# Editing a nanobody against a Legionellaceae response regulator receiver

A methionine in one strand of the target, a response regulator receiver from Legionellaceae, offered its backbone for hydrogen bonding to a nanobody (VHH). All structures and effects described here were computed, with designs judged at the predicted interface, and none was measured.

Target sequence: MMNELERNGRNNNSLRFLVVESSLGSRILIRSHLLELNHLVDMAWDDESVLELALMRVYDFILVDKSLNKNINCYELIERIQKNSVLNQHTPMIILTASHNEDTKAQDRATYFKKPISKKDTLQLLDFLNILKK

Starting nanobody: EVQLVESGGGLVQPGGSLRLSCAASGRIFSTYDMGWFRQAPGQEREFVALIKSSGGSTDYSDSAKGRFTISRDNAKNTVYLQMNSLKPEDTGVYFCAAIELRYVLKMYWGQGTQVTVSS

In silico complex, binder last:
């Protein structure tokens, strides 16, 4: 159950993101762009930090880097979030990948999204996600 | 899987109209949100229009509002984009997309149809 303190930190057109990214540089860039666009963001870098945050807070979207952990693929992490977090069991998730792996299987093309590095890419992704949320 | 085939693109003069079609094949057309995206030369693919799977709710980019209309015919497994008052900046490849947003976001794409707005 979401508490009122978490709601008081948001305005009407602001979204709350959980971004799971092991690269410090990428975390800094993605966080900076989301904050510039008036969104709330929590950053995580491994499966343990993801689960700690997902157990405490409701998110509008969870963005997961495909390459987060060599030993556990992102689908296992997603399943753990869905099974262990009542708050986020229905939260939509987006799997991000580096653009260098463009020659992928058809199923991968439907599932993986290019990691937004620029502000323009981030704005386009966010505009689309807002439309899907409606 | 779903397969999407766009048609209806072409060369048109400014102020003209085109109607794009997207035929979907696969078992579950009625469960997908459907969208149109476009990609101008040298630019990233951008959102144009969306129609929801239930209720027929629609949404448009700022550049499409008032000029473009998305519609769907679930009996024919087809989504349409009626484009009126076309401008040179509407030039690009138009892609149909089938969107699944349950747990992990998935987007299935067609191959695209070229729209060229030129004198």
């Amino acid at each position: 159950m979401m508490n009122e303190l978490e709601r008081n930190g948001r305005n009407n057109n602001s979204l709350r993101f959980l971004v799971v990214e092991s690269s410090l540089g990428s975390r800094i860039l993605i966080r900076s762009h989301l904050l510039e666009l008036n969104h709330l963001v929590d950053m995580a870098w491994d499966d343990e930090s993801v689960l700690e945050l997902a157990l405490m807070r409701v998110y509008d979207f969870i963005l997961v880097d495909k390459s987060l952990n060599k030993n556990i693929n992102c689908y296992e992490l997603i399943e753990r979030i869905q099974k262990n977090s009542v708050l986020n069991q229905h939260t939509p998730m987006i799997i991000l990948t580096a653009s260098h792996n463009e020659d992928t299987k058809a199923q991968d093309r439907a599932t993986y999204f290019k990691k937004p590095i620029s502000k323009k890419d981030t704005l386009q992704l966010l505009d689309f996600l807002n439309i899907l949320k409606k | 899987e779903v397969q999407l085939v766009e048609s209806g693109g072409g060369l048109v003069q400014p102020g003209g109209s085109l109607r794009l079609s997207c035929a979907a094949s696969g078992r579950i057309f009625s469960t997908y949100d459907m969208g149109w995206f476009r990609q101008a030369p040298g630019q990233e693919r951008e959102f144009v229009a969306l129609i929801k799977s239930s209720g027929g709710s629609t949404d448009y980019s700022d550049s499409a509002k008032g000029r473009f209309t998305i519609s769907r015919d679930n009996a024919k497994n087809t989504v349409y984009l009626q484009m009126n008052s076309l401008k040179p900046e509407d030039t690009g490849v138009y892609f149909c997309a089938a969107i699944e947003l349950r747990y992990v976001l998935k987007m299935y794409w067609g191959q695209g149809t070229q729209v060229t707005v030129s004198s």

Numbering runs sequentially along each chain rather than by an antibody scheme. Initially, CDR3 paired with the backbone of that methionine, target M93, while CDR2 and the framework met the target's C-terminal end. Each round edited the baseline, the best nanobody so far.

## 1. D59V and Y103G

In CDR2, D59 touched target I131 and formed a salt bridge with target K134. In CDR3, Y103 lay against target Q82 and hydrogen-bonded to the M93 backbone. Versus the starting design, the variant was probably the stronger binder, and it became the baseline.

V59 only grazed I131, while G103 kept the backbone bond, which needs no side chain. Binder V104 gained target Y75, and binder L101 lost target P92. Removing the ring may have let the loop settle differently, although neither edit was tested alone.

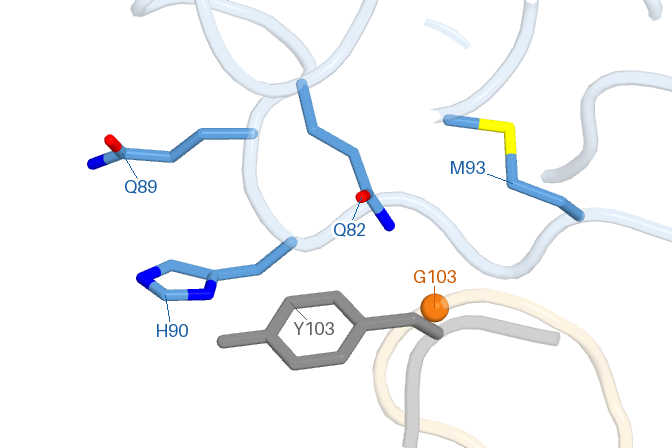
Y103G near target Q82, Q89, H90 and M93, with the old side chain gray, the new one orange and target residues blue. Only one of the repeated predictions is pictured each time, with dashes for its possible hydrogen bonds; a bond that most other predictions lack is treated as absent in the text.

## 2. I99Y and L101K

Both original CDR3 residues rested against target L132. Carrying these edits, the binder was predicted to interact far more weakly, and the baseline stood.

No reliable pose emerged. A bulky ring and a charged amine may have been poor replacements for aliphatic side chains beside a leucine.

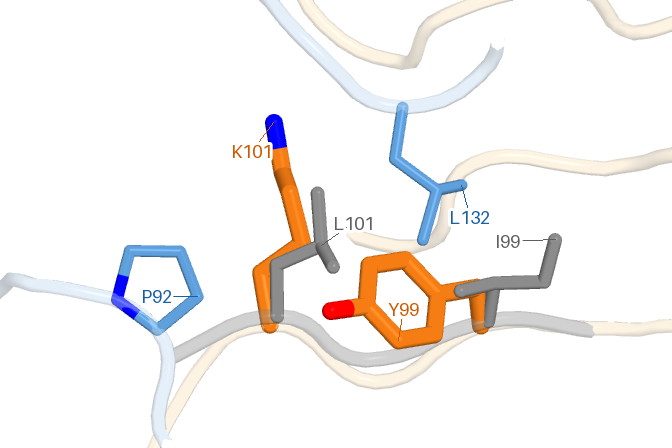
I99Y and L101K near target P92 and L132, with the variant laid onto the earlier design's pose.

## 3. L101R and G103F

L101 contacted target L132, and G103 bonded to the backbone of target M93. These edits seemed to leave predicted affinity much lower, and they were dropped.

The complex could not be modelled with confidence. A positive charge at 101 was again a plausible cause. Ring size at 103 was a less complete explanation, since the starting design had accommodated tyrosine there.

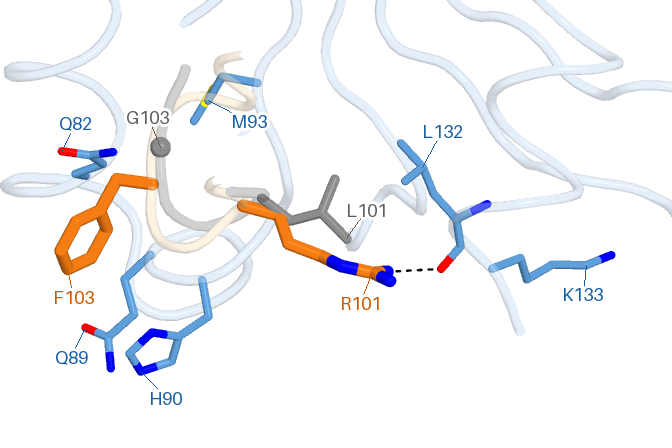
G103F and L101R near target Q82, Q89, H90, M93, L132 and K133.

## 4. G55S and V104I

G55 in CDR2 had no lasting target contact, whereas V104 sat against target Y75, I78 and I95. The variant was predicted to be the stronger binder, and both edits were carried forward.

S55 likewise made no persistent contact, and I104 kept valine's partners. Its extra carbon may have filled this hydrophobic patch between helix and strand more fully, though a contribution from S55 could not be excluded.

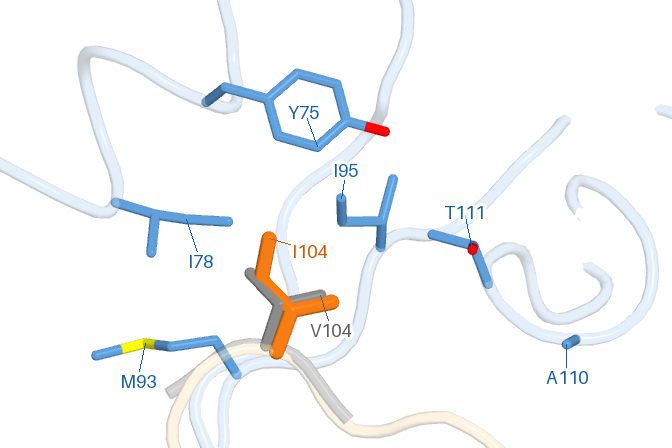
V104I among target Y75, I78, M93, I95, A110 and T111.

## 5. G103Q and M107A

G103 paired with target M93, while M107 in CDR3 bonded to the backbone of target A110 and touched F128. With these edits, the modelled interaction was far weaker than the baseline's, and neither was kept.

The binder's placement was too uncertain to assign contacts. Alanine would have removed most of the side chain that reached F128, and glutamine may have disturbed the loop at 103.

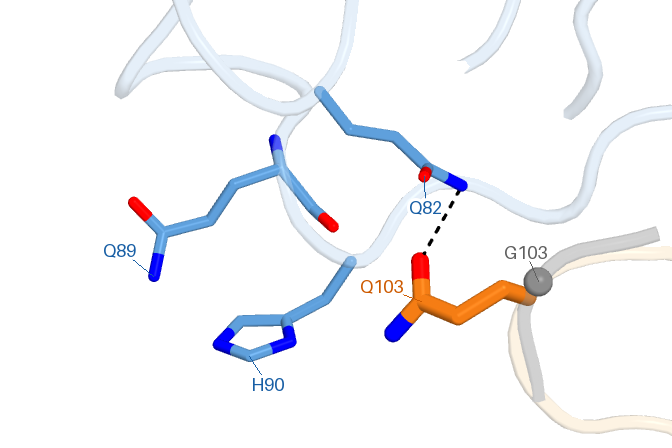
G103Q near target Q82, Q89 and H90.

## 6. L105Y and M107E

L105 in CDR3 bonded to the target M93 backbone and lay against I94 and F113; M107 met target A110 and F128. The edits appeared to leave predicted affinity about where it was, so the baseline was retained.

Y105 kept leucine's contacts, added a backbone bond to target T111, and reached F128 and L132. E107 shifted to T111. Binder L50, L101 and I104 gained target L132, P92 and A110, respectively, but I104 lost I95. Gains and losses may have cancelled, with tyrosine covering the F128 surface that methionine vacated.

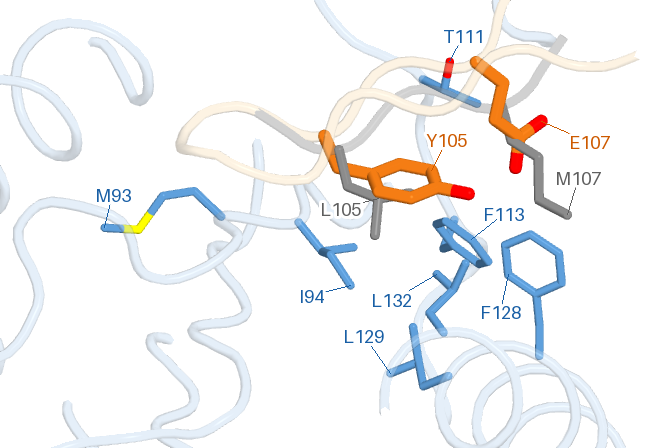
L105Y and M107E near target M93, I94, T111, F113, F128, L129 and L132.

## 7. L50E and Y108L

L50 in CDR2 leaned on target I131, and Y108 in CDR3 on target A110. Versus the baseline, the variant was probably a much weaker binder, and it was discarded.

E50 scarcely reached I131, L108 moved to target R109, and binder K52 lost its bond to the target K134 backbone. A carboxylate is costly to bury against isoleucine, which may explain part of the decline.

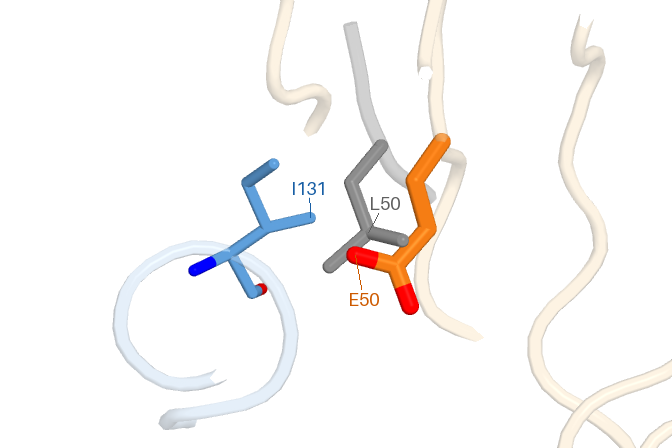
L50E beside target I131.

## 8. V59M and K106R

V59 now touched target K134, and K106 in CDR3 brushed target Q107, A110 and T111. The edited binder formed a weaker predicted interaction, leaving the baseline in place.

M59 reached both I131 and K134, and R106 settled against A110. These added contacts did not explain the loss, although ordering long, flexible side chains can cost more than it returns.

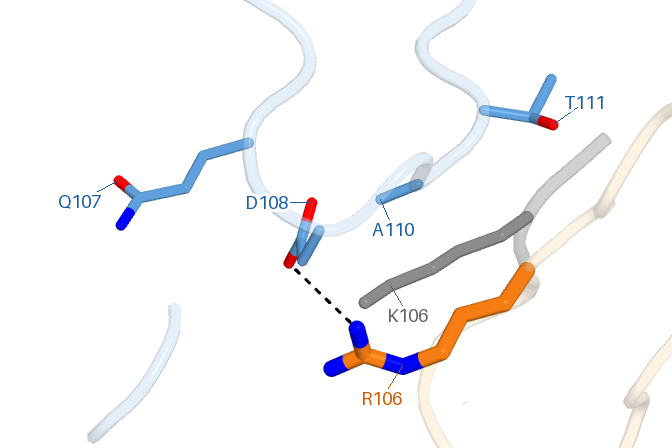
K106R near target Q107, D108, A110 and T111.

## 9. K52G and I104V

K52 in CDR2 hydrogen-bonded to the backbone of target K134, and I104 occupied the target's Y75, I78 and I95 patch. Expected affinity fell sharply with these edits, which were not adopted.

G52 had no stable contact, V104 kept the same partners, and framework F37 lost target F128. Glycine may have both released the target's tail and loosened CDR2, compounding any cost of the smaller side chain at 104.

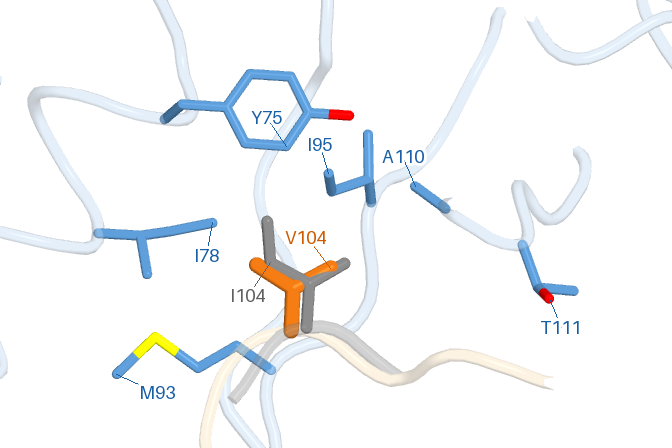
I104V among target Y75, I78, M93, I95, A110 and T111.

## 10. K52W and Y108S

K52 bonded to the target K134 backbone, and Y108 contacted target A110. The variant was probably the weaker binder, so the baseline was unchanged.

W52 lay against target L132 and K134 without the hydrogen bond, and S108 only skimmed A110. Lysine's amine may have suited the target's exposed backbone oxygens better than an indole, but the loss of the ring at 108 could also have mattered.

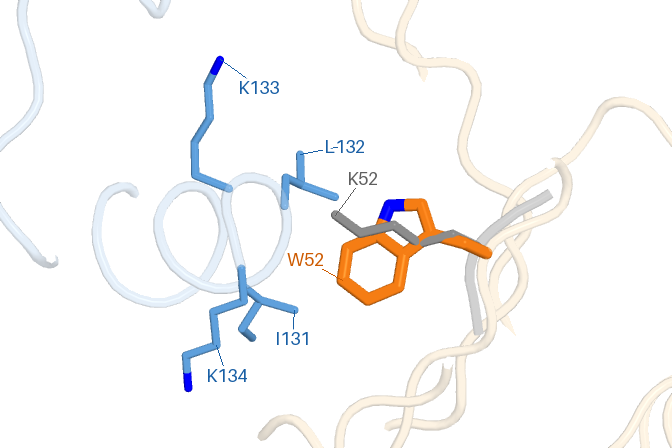
K52W near target I131, L132, K133 and K134.

## 11. Y32D and S53L

Neither Y32 in CDR1 nor S53 in CDR2 contacted the target consistently. Carrying these edits, the binder formed a stronger predicted interaction and became the new baseline.

D32 and L53 made no steady contacts either, so the interface contacts did not explain the gain; an effect on loop shape was possible. Binder F37 lost target F128, and K52 lost its bond to target K134, suggesting that those losses alone had not caused the decline in round 9.

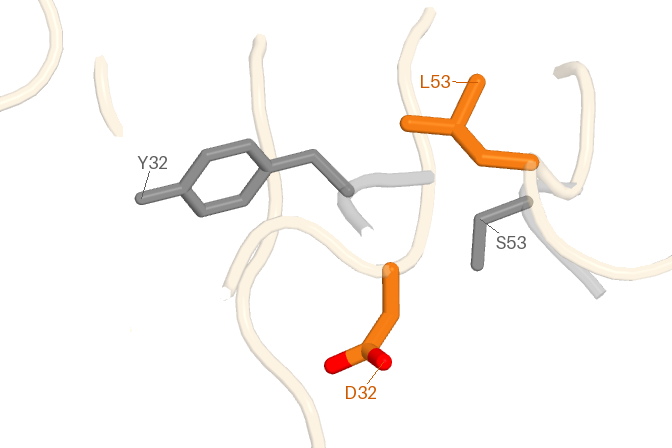
Y32D and S53L, with the old binder laid onto the new pose and no target residue close enough to be drawn.

## 12. I28T and L101I

I28 in CDR1 had no regular target partner, while L101 rested on target L132. The edits seemed to leave predicted affinity essentially unchanged, and neither was carried forward.

T28 remained out of contact, and I101 kept L132 while adding target P92. Isoleucine preserved leucine's size and hydrophobicity, which probably made it an even exchange.

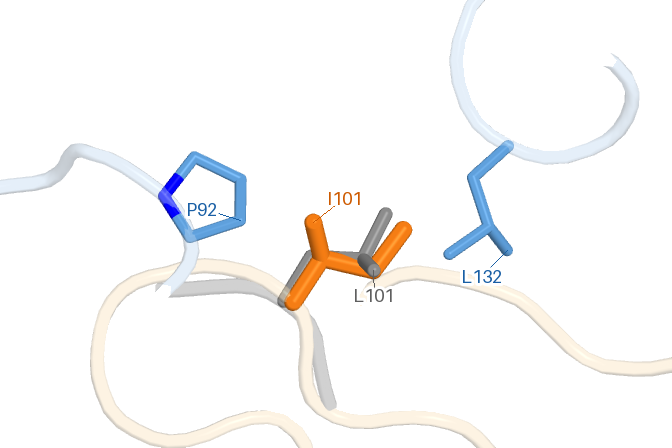
L101I beside target P92 and L132.

## 13. L101V and I104V

L101 met target L132, and I104 met target Y75, I78 and I95. Versus the baseline, this variant was predicted to bind more weakly and was set aside.

V101 made only glancing contact with target H90, P92 and L132, and V104 lost Y75, although binder K106 gained target R109. Each edit removed a carbon, so the shorter side chains probably filled their hydrophobic sites less well.

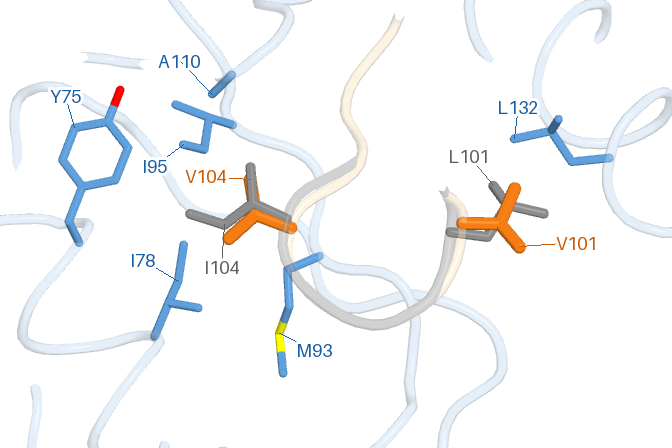
I104V and L101V near target Y75, I78, M93, I95, A110 and L132.

## 14. G103D and Y108R

G103 bonded to the target M93 backbone, while Y108 no longer had a steady partner. With these edits, the computed interaction was far weaker, and the baseline held.

No dependable pose was found. Aspartate might have placed a charge near target I78 and M93, and arginine might have been repelled by target R109, but neither idea could be checked.

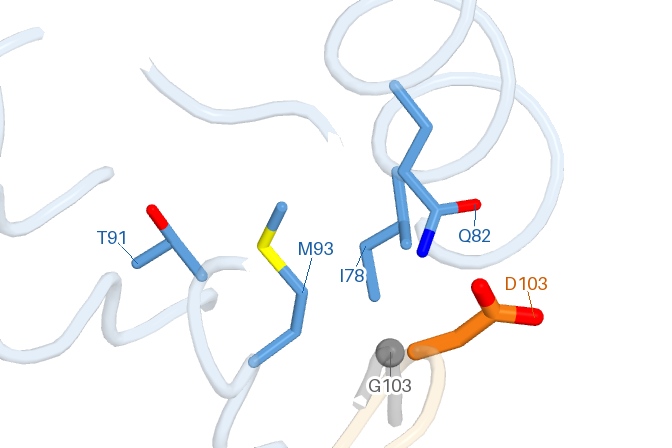
G103D near target I78, Q82, T91 and M93, with the variant laid onto the earlier design's pose.

## 15. R102Q and G103V

R102 in CDR3 lay against target H90, and G103 paired with target M93. These edits left predicted affinity much lower and were rejected.

Q102 lost H90, while V103 kept the backbone bond and touched target Q82. Binder M107 lost a backbone bond it had by then formed with target T111. Binder F37 and K52 regained their earlier contacts, and framework E44 formed a salt bridge with target K120. The binder may have shifted at the expense of CDR3, whose backbone perhaps settled best with glycine at 103.

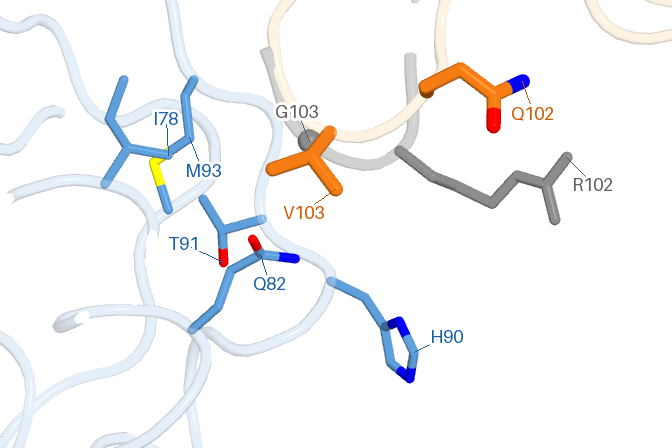
G103V and R102Q near target I78, Q82, H90, T91 and M93.

## 16. I99L and Y108W

I99 contacted target L132, and Y108 had no consistent contact. The variant was probably a far weaker binder than the baseline, which was kept.

L99 only brushed target F128 and L132. W108 and binder K106 met target R109, and binder L105 gained a backbone bond to T111. Isoleucine's branching may have fitted position 99 better, though tryptophan could also have displaced the loop.

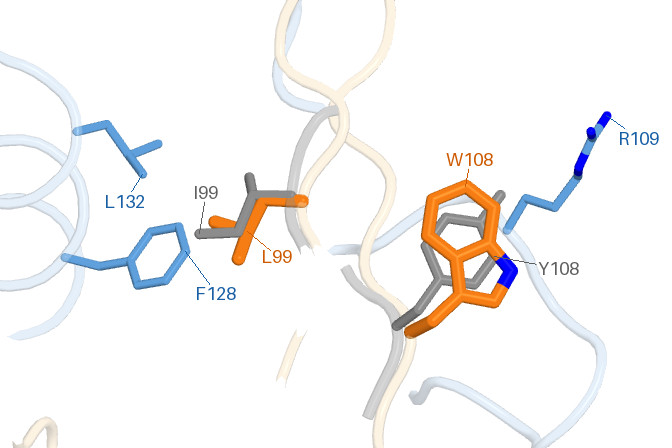
I99L and Y108W near target R109, F128 and L132.

## 17. L50I and K106G

L50 rested against target I131, and K106 lightly touched target T111. The edited binder's predicted interaction was far weaker, and the edits were not retained.

I50 made only marginal contact with target I131 and L132, as did G106 with R109 and A110. Binder E100 gained a salt bridge to R109, and L105 gained L132. Altered branching at 50 or a more flexible CDR3 may have outweighed these additions.

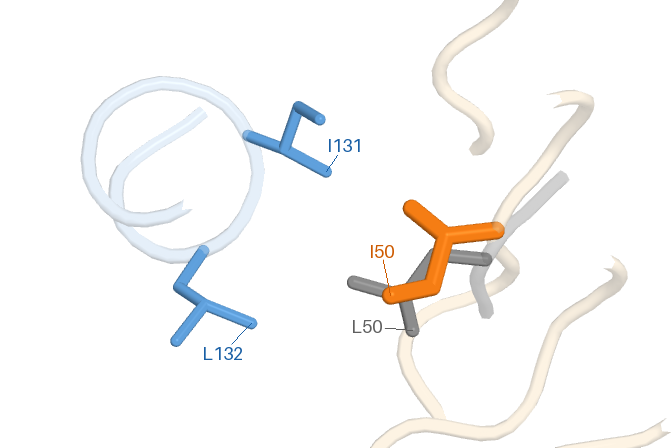
L50I beside target I131 and L132.

## The final design and what the target favors

The best design came from round 11 and carried Y32D, S53L, G55S, D59V, Y103G and V104I. It was predicted to bind far better than the start, with a confidently modelled interface.

Final nanobody: EVQLVESGGGLVQPGGSLRLSCAASGRIFSTDDMGWFRQAPGQEREFVALIKLSSGSTVYSDSAKGRFTISRDNAKNTVYLQMNSLKPEDTGVYFCAAIELRGILKMYWGQGTQVTVSS

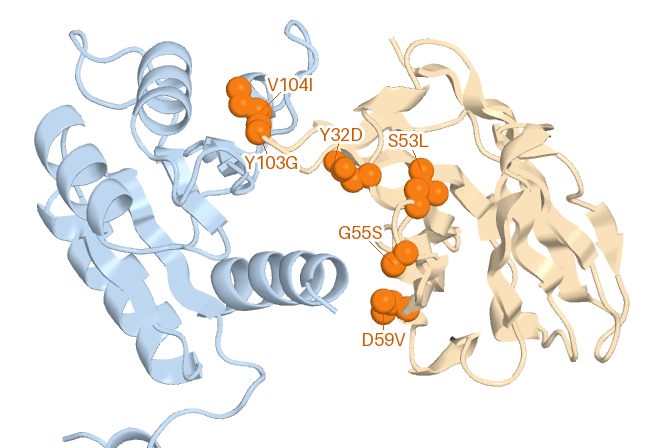
The final complex, with the target pale blue, the binder pale orange and side chains that differ from the start as orange spheres.

Because edits came in pairs, preferences at single positions remained inferences. The predictions favored a CDR3 that hydrogen-bonded to the target backbone, through binder 103 and 105 at M93 and through 107 at T111. Glycine did best at 103, and isoleucine at 104 suited the target's Y75, I78 and I95 patch. Leucine at 105 covered target I94 and F113, and methionine at 107 covered F128, although tyrosine and glutamate together did about as well. R102 met target H90.

At the target's C-terminal end, the predictions favored hydrophobic side chains of closely matched shape: binder F47 and L50 against I131, and I99 with leucine or isoleucine at 101 against L132. Binder K52 supplied a hydrogen bond to the L132 backbone and, with V59, lay against target K134.

The predictions disfavored variants with charge at 50 or 101, valine at 101 or 104, or a replacement for I99, K52, G103, K106 or Y108. Extra contacts and salt bridges did not by themselves improve predicted binding.